# Side-chain swaps in a minibinder against a Butyrivibrio protein

The target is the IrrE N-terminal-like domain-containing protein from Butyrivibrio.

Target sequence: MRKQEIVDFANGLRNTYHTNDPFELAKIWGIRIIERNHGFKGFKAQAVKFRGYAPYIAINSNYTEASKKILCAHELGHIFLHDETLNYFADIGGKINMQSEYEANLFVLALLEDQARLKVDMTEIPPYLLQNIVEQSIELKK

Starting binder sequence: SDKLKEEIVDELVDEMVKVKNEDELQSSYIKMIVLLFILDLDNSKKFLKKLKKRAGEAISPEALKIFISGIKKSIKEKEKQ

A model of the two together, with the target as the first chain:
Amino acid sequence: MRKQEIVDFANGLRNTYHTNDPFELAKIWGIRIIERNHGFKGFKAQAVKFRGYAPYIAINSNYTEASKKILCAHELGHIFLHDETLNYFADIGGKINMQSEYEANLFVLALLEDQARLKVDMTEIPPYLLQNIVEQSIELKK
Amino acid sequence: SDKLKEEIVDELVDEMVKVKNEDELQSSYIKMIVLLFILDLDNSKKFLKKLKKRAGEAISPEALKIFISGIKKSIKEKEKQ
């Protein structure tokens, strides 16, 4: 039920704004992208929302352009779907809620994939497999 | 809105002195980067001053050094503008 609402929402974004590009969607919503080279092992991307400000997405600039697209879409998923938990950055940085990560990954797949090509119901993909599909596409620059 | 920025700085400083592991360090550091993007030079200097004043409270002196270094770097970059 909520899974289908996420898929329908992603399709609605694509149909309304005629794009699946998360950077274009971020621009439309006034969400600013900050790309920085960070020395922290494992840092990929993170949505940050301070009280009284529009959300920001910080992205590690060491990832490929294709990877940054996926990372941006994932953080957009948190911004669109998990706004109540973005009340102040503390929840974003320590987000270990497995359900919210599943939902963000489902949003990524629904936004970026052609569902007619997939031939499966996205809402039936097991969470671990969905996570693997998303993560396998993420590469550091050489 | 300087009052709101000051409140956010105070909240992040409180979080920063309580950092005790790598995940919390990464989270607080990214929040620091975004906050420094919002702050002007003067407010960035106040942020550094507030963090240094509470250095004795830090659970991880190593994490605190990393935060201080990051803020100092941002201040230097802003001074060149």

All structures and binding effects described here are computed estimates, and confirming them would take experiments.

## 1. Glu11Val

Glu11, in the binder's first helix, forms a salt bridge with target Arg51 and rests against target Tyr88. Once Glu11Val is introduced, the binder is predicted to bind far more weakly, so the starting design remains the parent, the best design so far. The variant has no reliable bound position. Valine cannot pair with arginine, which probably removes an anchor.

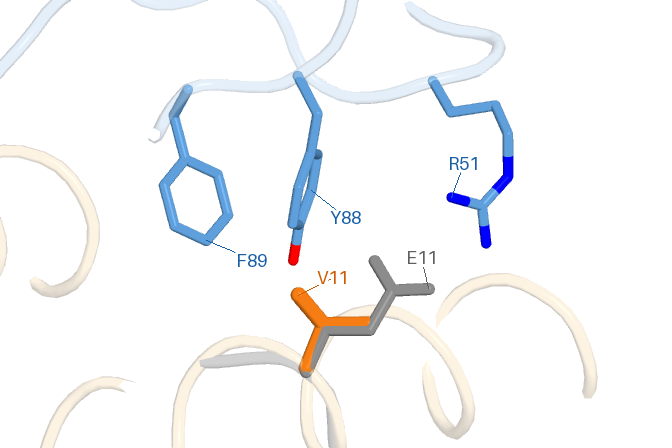
Glu11Val on the parent's pose beside target Arg51, Tyr88 and Phe89, with the old side chain gray, the new one orange and target residues blue. Throughout, dashed lines are the polar contacts of just the one model drawn; the discussion ignores those that don't recur across predictions.

## 2. Lys31Met

Lys31, in the second helix, only grazes target Gln46, Val48, Phe50 and Phe89. After Lys31Met, the binder likely binds much more loosely, and the swap is dropped. Again the placement is uncertain. Methionine is long and flexible like lysine but neutral, so the charge may matter more than these faint contacts suggest.

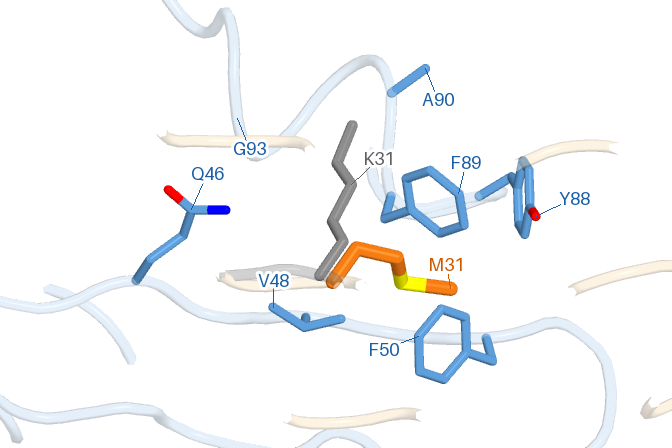
Lys31Met on the parent's pose, near target Gln46, Val48, Phe50 and Phe89.

## 3. Leu25Thr and Ser27Asn

In the second helix, Leu25 leans on target Phe40 and Ser27 brushes target Gln46. With Leu25Thr and Ser27Asn, predicted binding comes out about equal to the parent's, and neither is kept. Thr25 still meets Phe40, while Asn27 skims target Ile92 and Gly93. The Phe40 contact apparently does not require leucine.

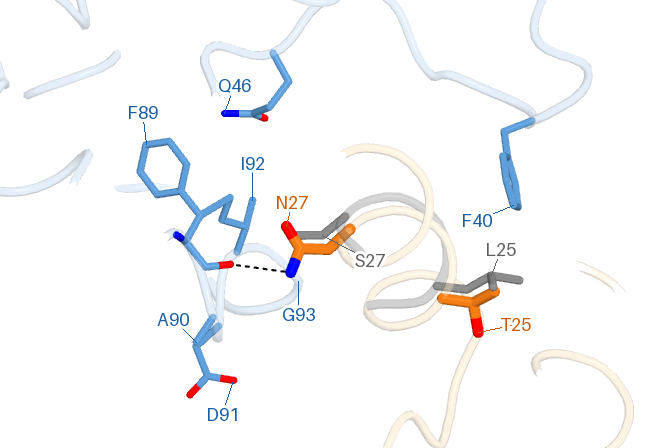
Leu25Thr and Ser27Asn, with target Phe40, Gln46, Ile92 and Gly93.

## 4. Asp23Lys

Asp23, early in the second helix, has no lasting contact with the target. The Asp23Lys swap is predicted to favor binding, and this variant becomes the parent. Lys23 makes only glancing contact with target Ile96, too little to explain the gain. Reversing the charge may suit the wider electrostatic surroundings.

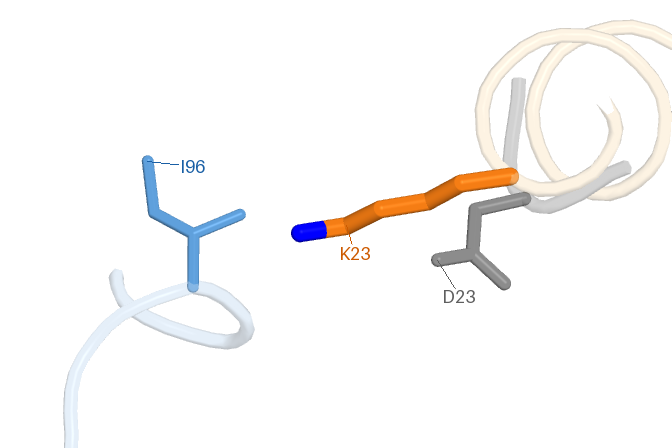
Asp23Lys near target Ile96.

## 5. Glu11Asp

This swap shortens binder Glu11, the salt-bridge partner of target Arg51, by one carbon. Given Glu11Asp, the variant is expected to fall far short of the parent in binding, and it is set aside.

Asp11 holds no stable contact, and the binder shifts. Its Glu7 loses Arg51, while Leu4 and Ile8 leave target Tyr53 and Phe50, respectively. New contacts from binder Glu22 to target Phe40 and binder Tyr29 to target His38 do not appear to compensate. Together with the valine result, this suggests that position 11 needs both charge and reach.

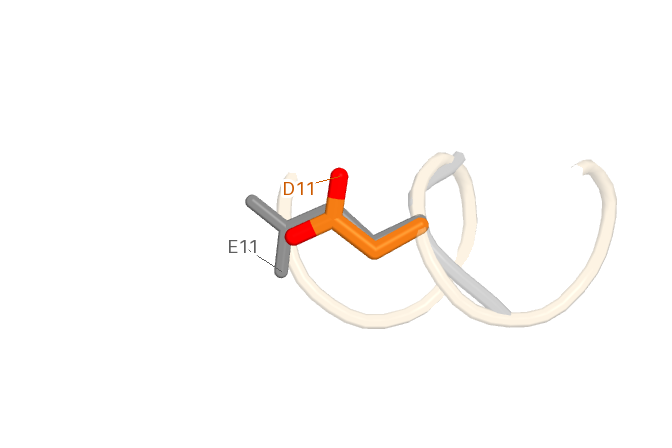
Glu11Asp, with the parent laid onto the new pose and no target residue near enough to draw.

## 6. Phe37Asp

Phe37, in the second helix, lies against target Ile34 and Tyr56. Once Phe37Asp is introduced, the binder is modelled as a much tighter one and becomes the parent. Asp37 retains those contacts, adding a salt bridge to target Arg32 and a hydrogen bond to Tyr56. A site that looks suited to a hydrophobic ring thus seems better served by a carboxylate, which can engage its polar groups.

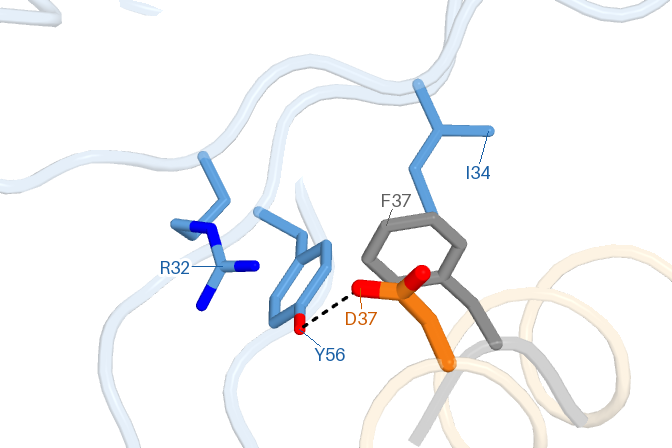
Phe37Asp with target Arg32, Ile34 and Tyr56.

## 7. Lys31Trp

In the current parent, binder Lys31 sits against target Val48 and Phe89. After Lys31Trp, the binder likely binds far more loosely, so lysine stays.

Trp31 meets target Tyr88 and Asp91 instead, and the binder moves. Its Tyr29 and Ile33 gain contacts with target His38, but Leu4 and Lys5 pull away from target Tyr53, and Leu4 also leaves Arg51. Like methionine, tryptophan removes the positive charge, and its bulk may add to the disruption.

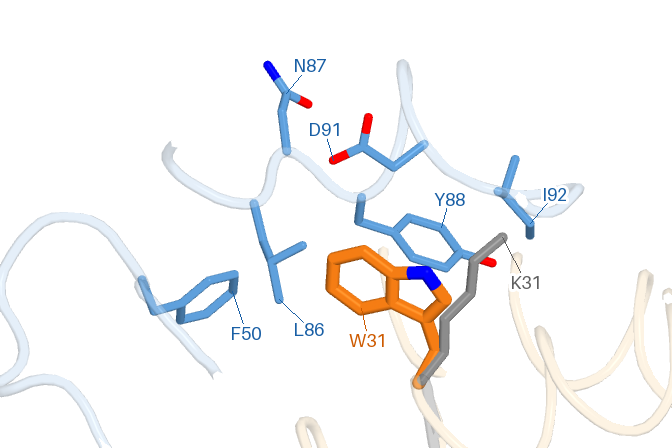
Lys31Trp near target Phe50, Tyr88 and Asp91, with the parent laid onto the new pose.

## 8. Ile30Leu

Ile30, in the second helix, nestles among target His38, Phe43 and Gln46. With Ile30Leu, computed binding comes out weaker than the parent's, and the swap is discarded. Leu30 keeps Phe43 and Gln46 but loses His38. The two side chains are isomers, so isoleucine's branch close to the backbone probably fits this site better.

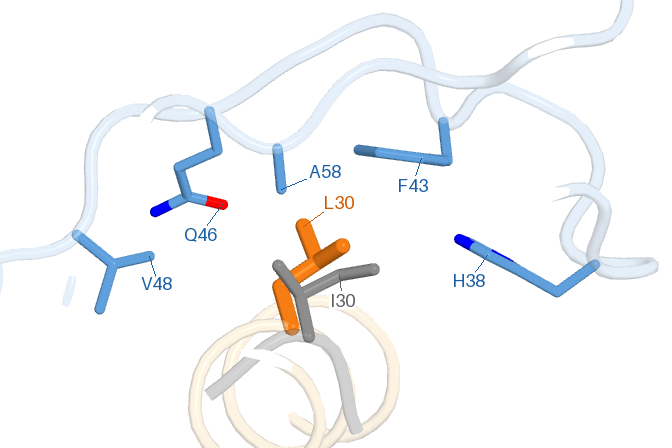
Ile30Leu among target His38, Phe43 and Gln46.

## 9. Ile38Phe

Ile38, further along that helix, contacts target Tyr53 and Tyr56. The Ile38Phe swap is predicted to strongly disfavor binding and is not retained. Phe38 touches the same tyrosines, and binder Glu11 even gains a hydrogen bond to target Tyr88. The contacts therefore do not explain the loss, though a rigid ring may fit poorly here.

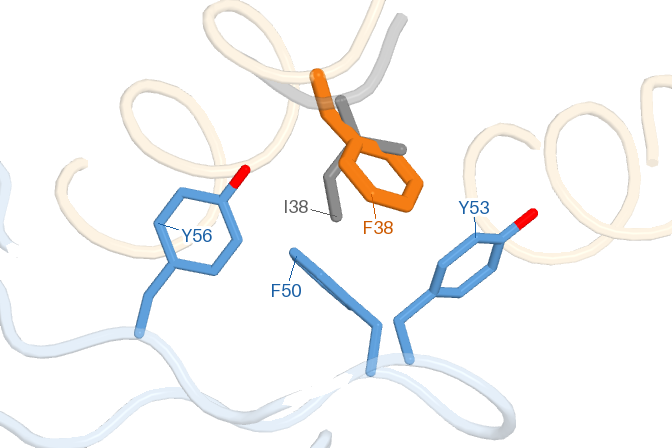
Ile38Phe beside target Phe50, Tyr53 and Tyr56.

## 10. Glu7Asp and Leu35Ile

Glu7, in the first helix, forms a salt bridge with target Arg51, and Leu35, in the second, presses on target Phe50. Given Glu7Asp and Leu35Ile, the variant is expected to bind far less well than the parent, which stays in place. Ile35 still reaches Phe50, but Asp7 scarcely meets Arg51. The broken salt bridge is a plausible cause, although neither swap is tested alone.

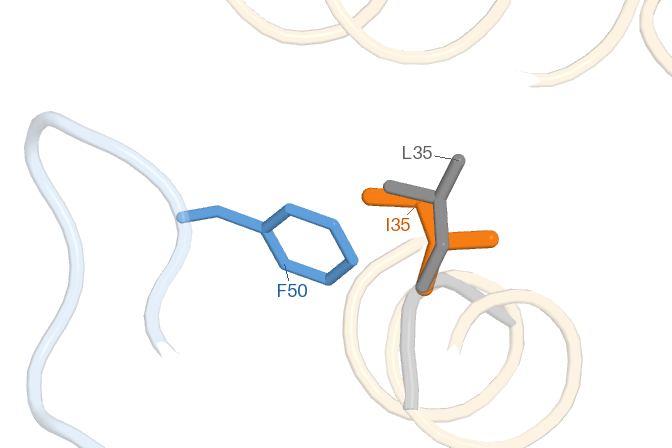
Leu35Ile against target Phe50.

## 11. Ile8Leu and Val13Ile

In the first helix, Ile8 rests on target Phe50 and Tyr53, while Val13 has no consistent target contact. Once Ile8Leu and Val13Ile are introduced, the binder is predicted to bind more tightly, and both pass into the new parent. Leu8 keeps those contacts and adds target Arg51, while Ile13 stays off the interface. Better packing at position 8 or a steadier binder fold could each contribute, and this variant cannot separate them.

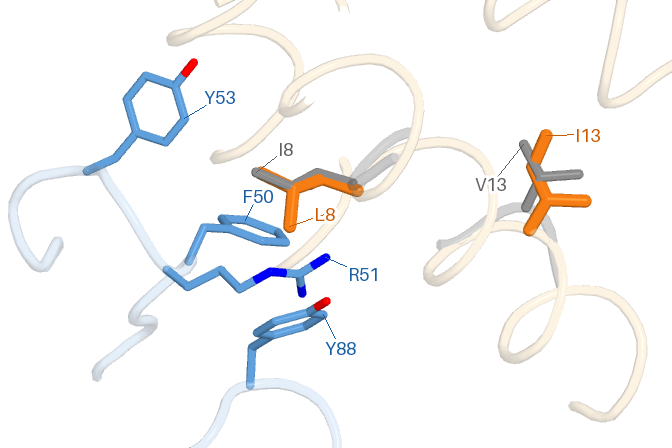
Ile8Leu and Val13Ile, with target Phe50, Arg51, Tyr53 and Tyr88.

## 12. Leu4Ile

Leu4, near the start of the first helix, lies against target Arg51 and Tyr53. After Leu4Ile, the binder likely binds as before, and the parent is unchanged. Ile4 touches both residues only lightly, suggesting that close packing here contributes little.

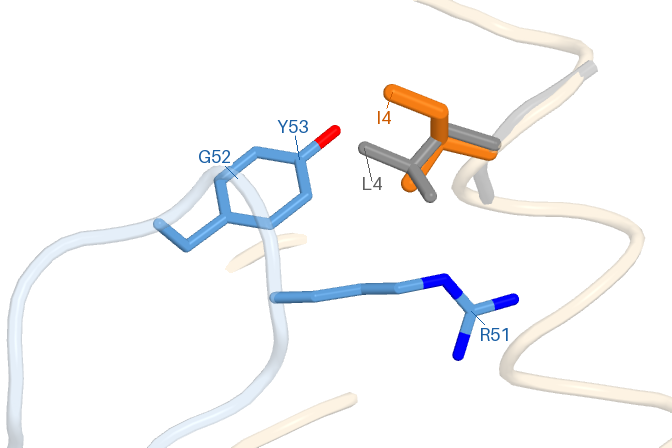
Leu4Ile beside target Arg51, Gly52 and Tyr53.

## 13. Leu25Val

Binder Leu25 still leans on target Phe40. With Leu25Val, modelled binding comes out about level with the parent's, so leucine remains. Val25 preserves the contact, as threonine did, and a smaller side chain seems sufficient.

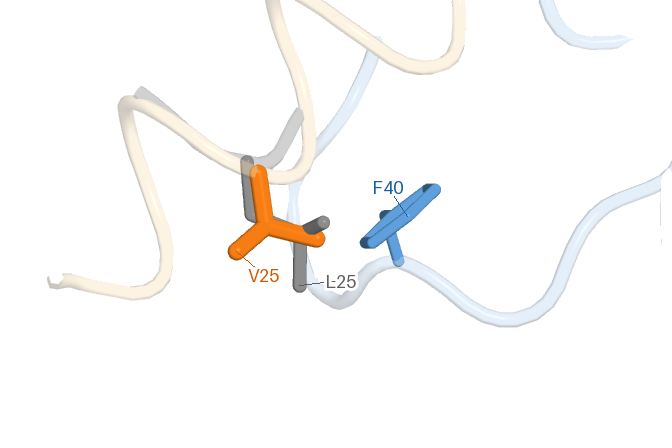
Leu25Val against target Phe40.

## 14. Leu25Arg and Ile30Met

These swaps replace binder Leu25, on target Phe40, and binder Ile30, among target His38, Phe43 and Gln46. Together, Leu25Arg and Ile30Met are predicted to disfavor binding, and both are dropped.

Arg25 stays on Phe40, Met30 trades Gln46 for Phe40, and binder Gln26 gains a hydrogen bond to the backbone of target Lys41. The earlier leucine result makes position 30 a suspect, but the arginine could also be responsible.

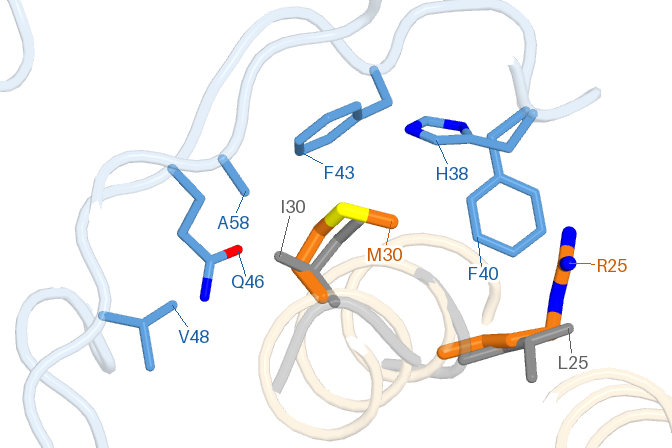
Leu25Arg and Ile30Met, with target His38, Phe40, Phe43 and Gln46.

## 15. Leu8Trp and Asp37Val

Binder Leu8 contacts target Phe50, Arg51 and Tyr53, while binder Asp37 engages target Arg32, Ile34 and Tyr56. Given Leu8Trp and Asp37Val, the variant is expected to trail the parent in binding by a wide margin, and it goes no further.

Trp8 gains a hydrogen bond to the Arg51 backbone but loses Tyr53. Val37 retains only Ile34, a contact that binder Ile33 loses. Giving up aspartate's salt bridge and hydrogen bond probably hurts, though the bulky tryptophan may share the blame.

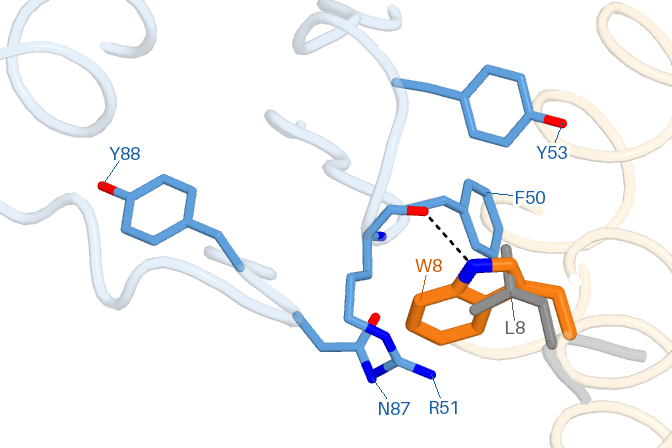
Leu8Trp near target Phe50, Arg51 and Tyr53.

## 16. Lys31Arg

In this parent, binder Lys31 lies against target Tyr88. After Lys31Arg, the binder likely binds about as before, and the swap is not adopted.

Arg31 settles on target Val48 and Phe50. Binder Ser27 gains a backbone hydrogen bond to target Gln46, while binder Asp37 loses its salt bridge to target Arg32, changes that may offset each other. Arginine is tolerated where methionine and tryptophan are not, which points to a preference for positive charge.

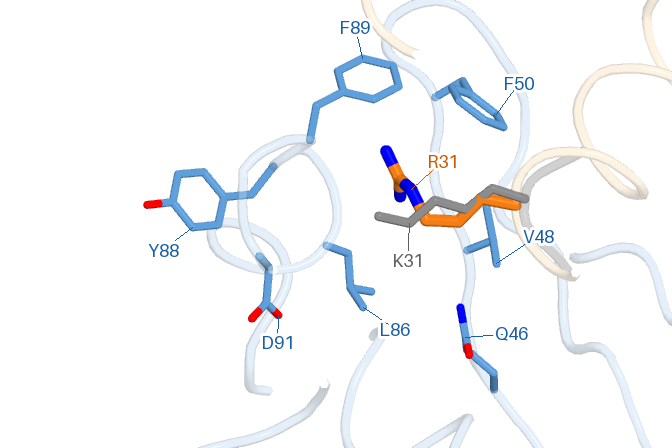
Lys31Arg among target Gln46, Val48, Phe50 and Tyr88.

## The final design and what the target wants

The best design is variant 11, carrying Ile8Leu, Val13Ile, Asp23Lys and Phe37Asp. It is predicted to bind far better than the starting design, with a confidently modelled interface.

Final binder sequence: SDKLKEELVDELIDEMVKVKNEKELQSSYIKMIVLLDILDLDNSKKFLKKLKKRAGEAISPEALKIFISGIKKSIKEKEKQ

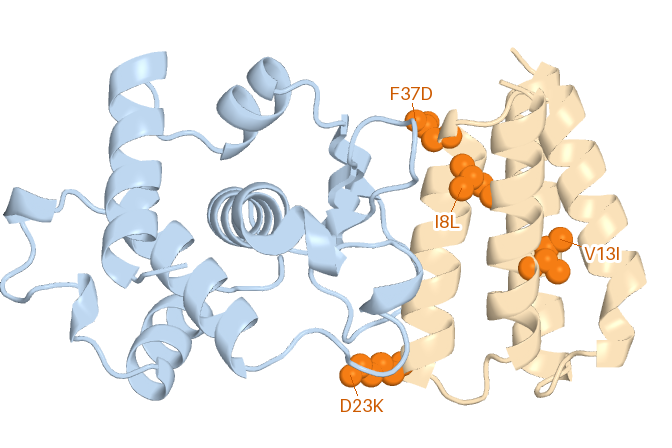
The final complex, with the target pale blue, the binder pale orange and side chains changed from the start as orange spheres.

The predictions favor acidic side chains that reach the target's arginines: glutamate at binder position 11, and probably 7, for Arg51, and aspartate at 37 for Arg32 and Tyr56. They also favor lysine or arginine at 31 and lysine over aspartate at 23.

Between these charges, medium-sized aliphatic side chains carry the modelled interface. Binder Leu8, Val34, Leu35 and Ile38 cover the target patch formed by Phe50, Tyr53 and Tyr56, although Val34 is never varied. Binder Ile30 suits the site at target His38, Phe43 and Gln46, while positions 4 and 25 tolerate modest changes.

The predictions argue against shortening the glutamates, removing the charge at 11, 31 or 37, reshaping Ile30, or placing large rings at 31, 38 and possibly 8.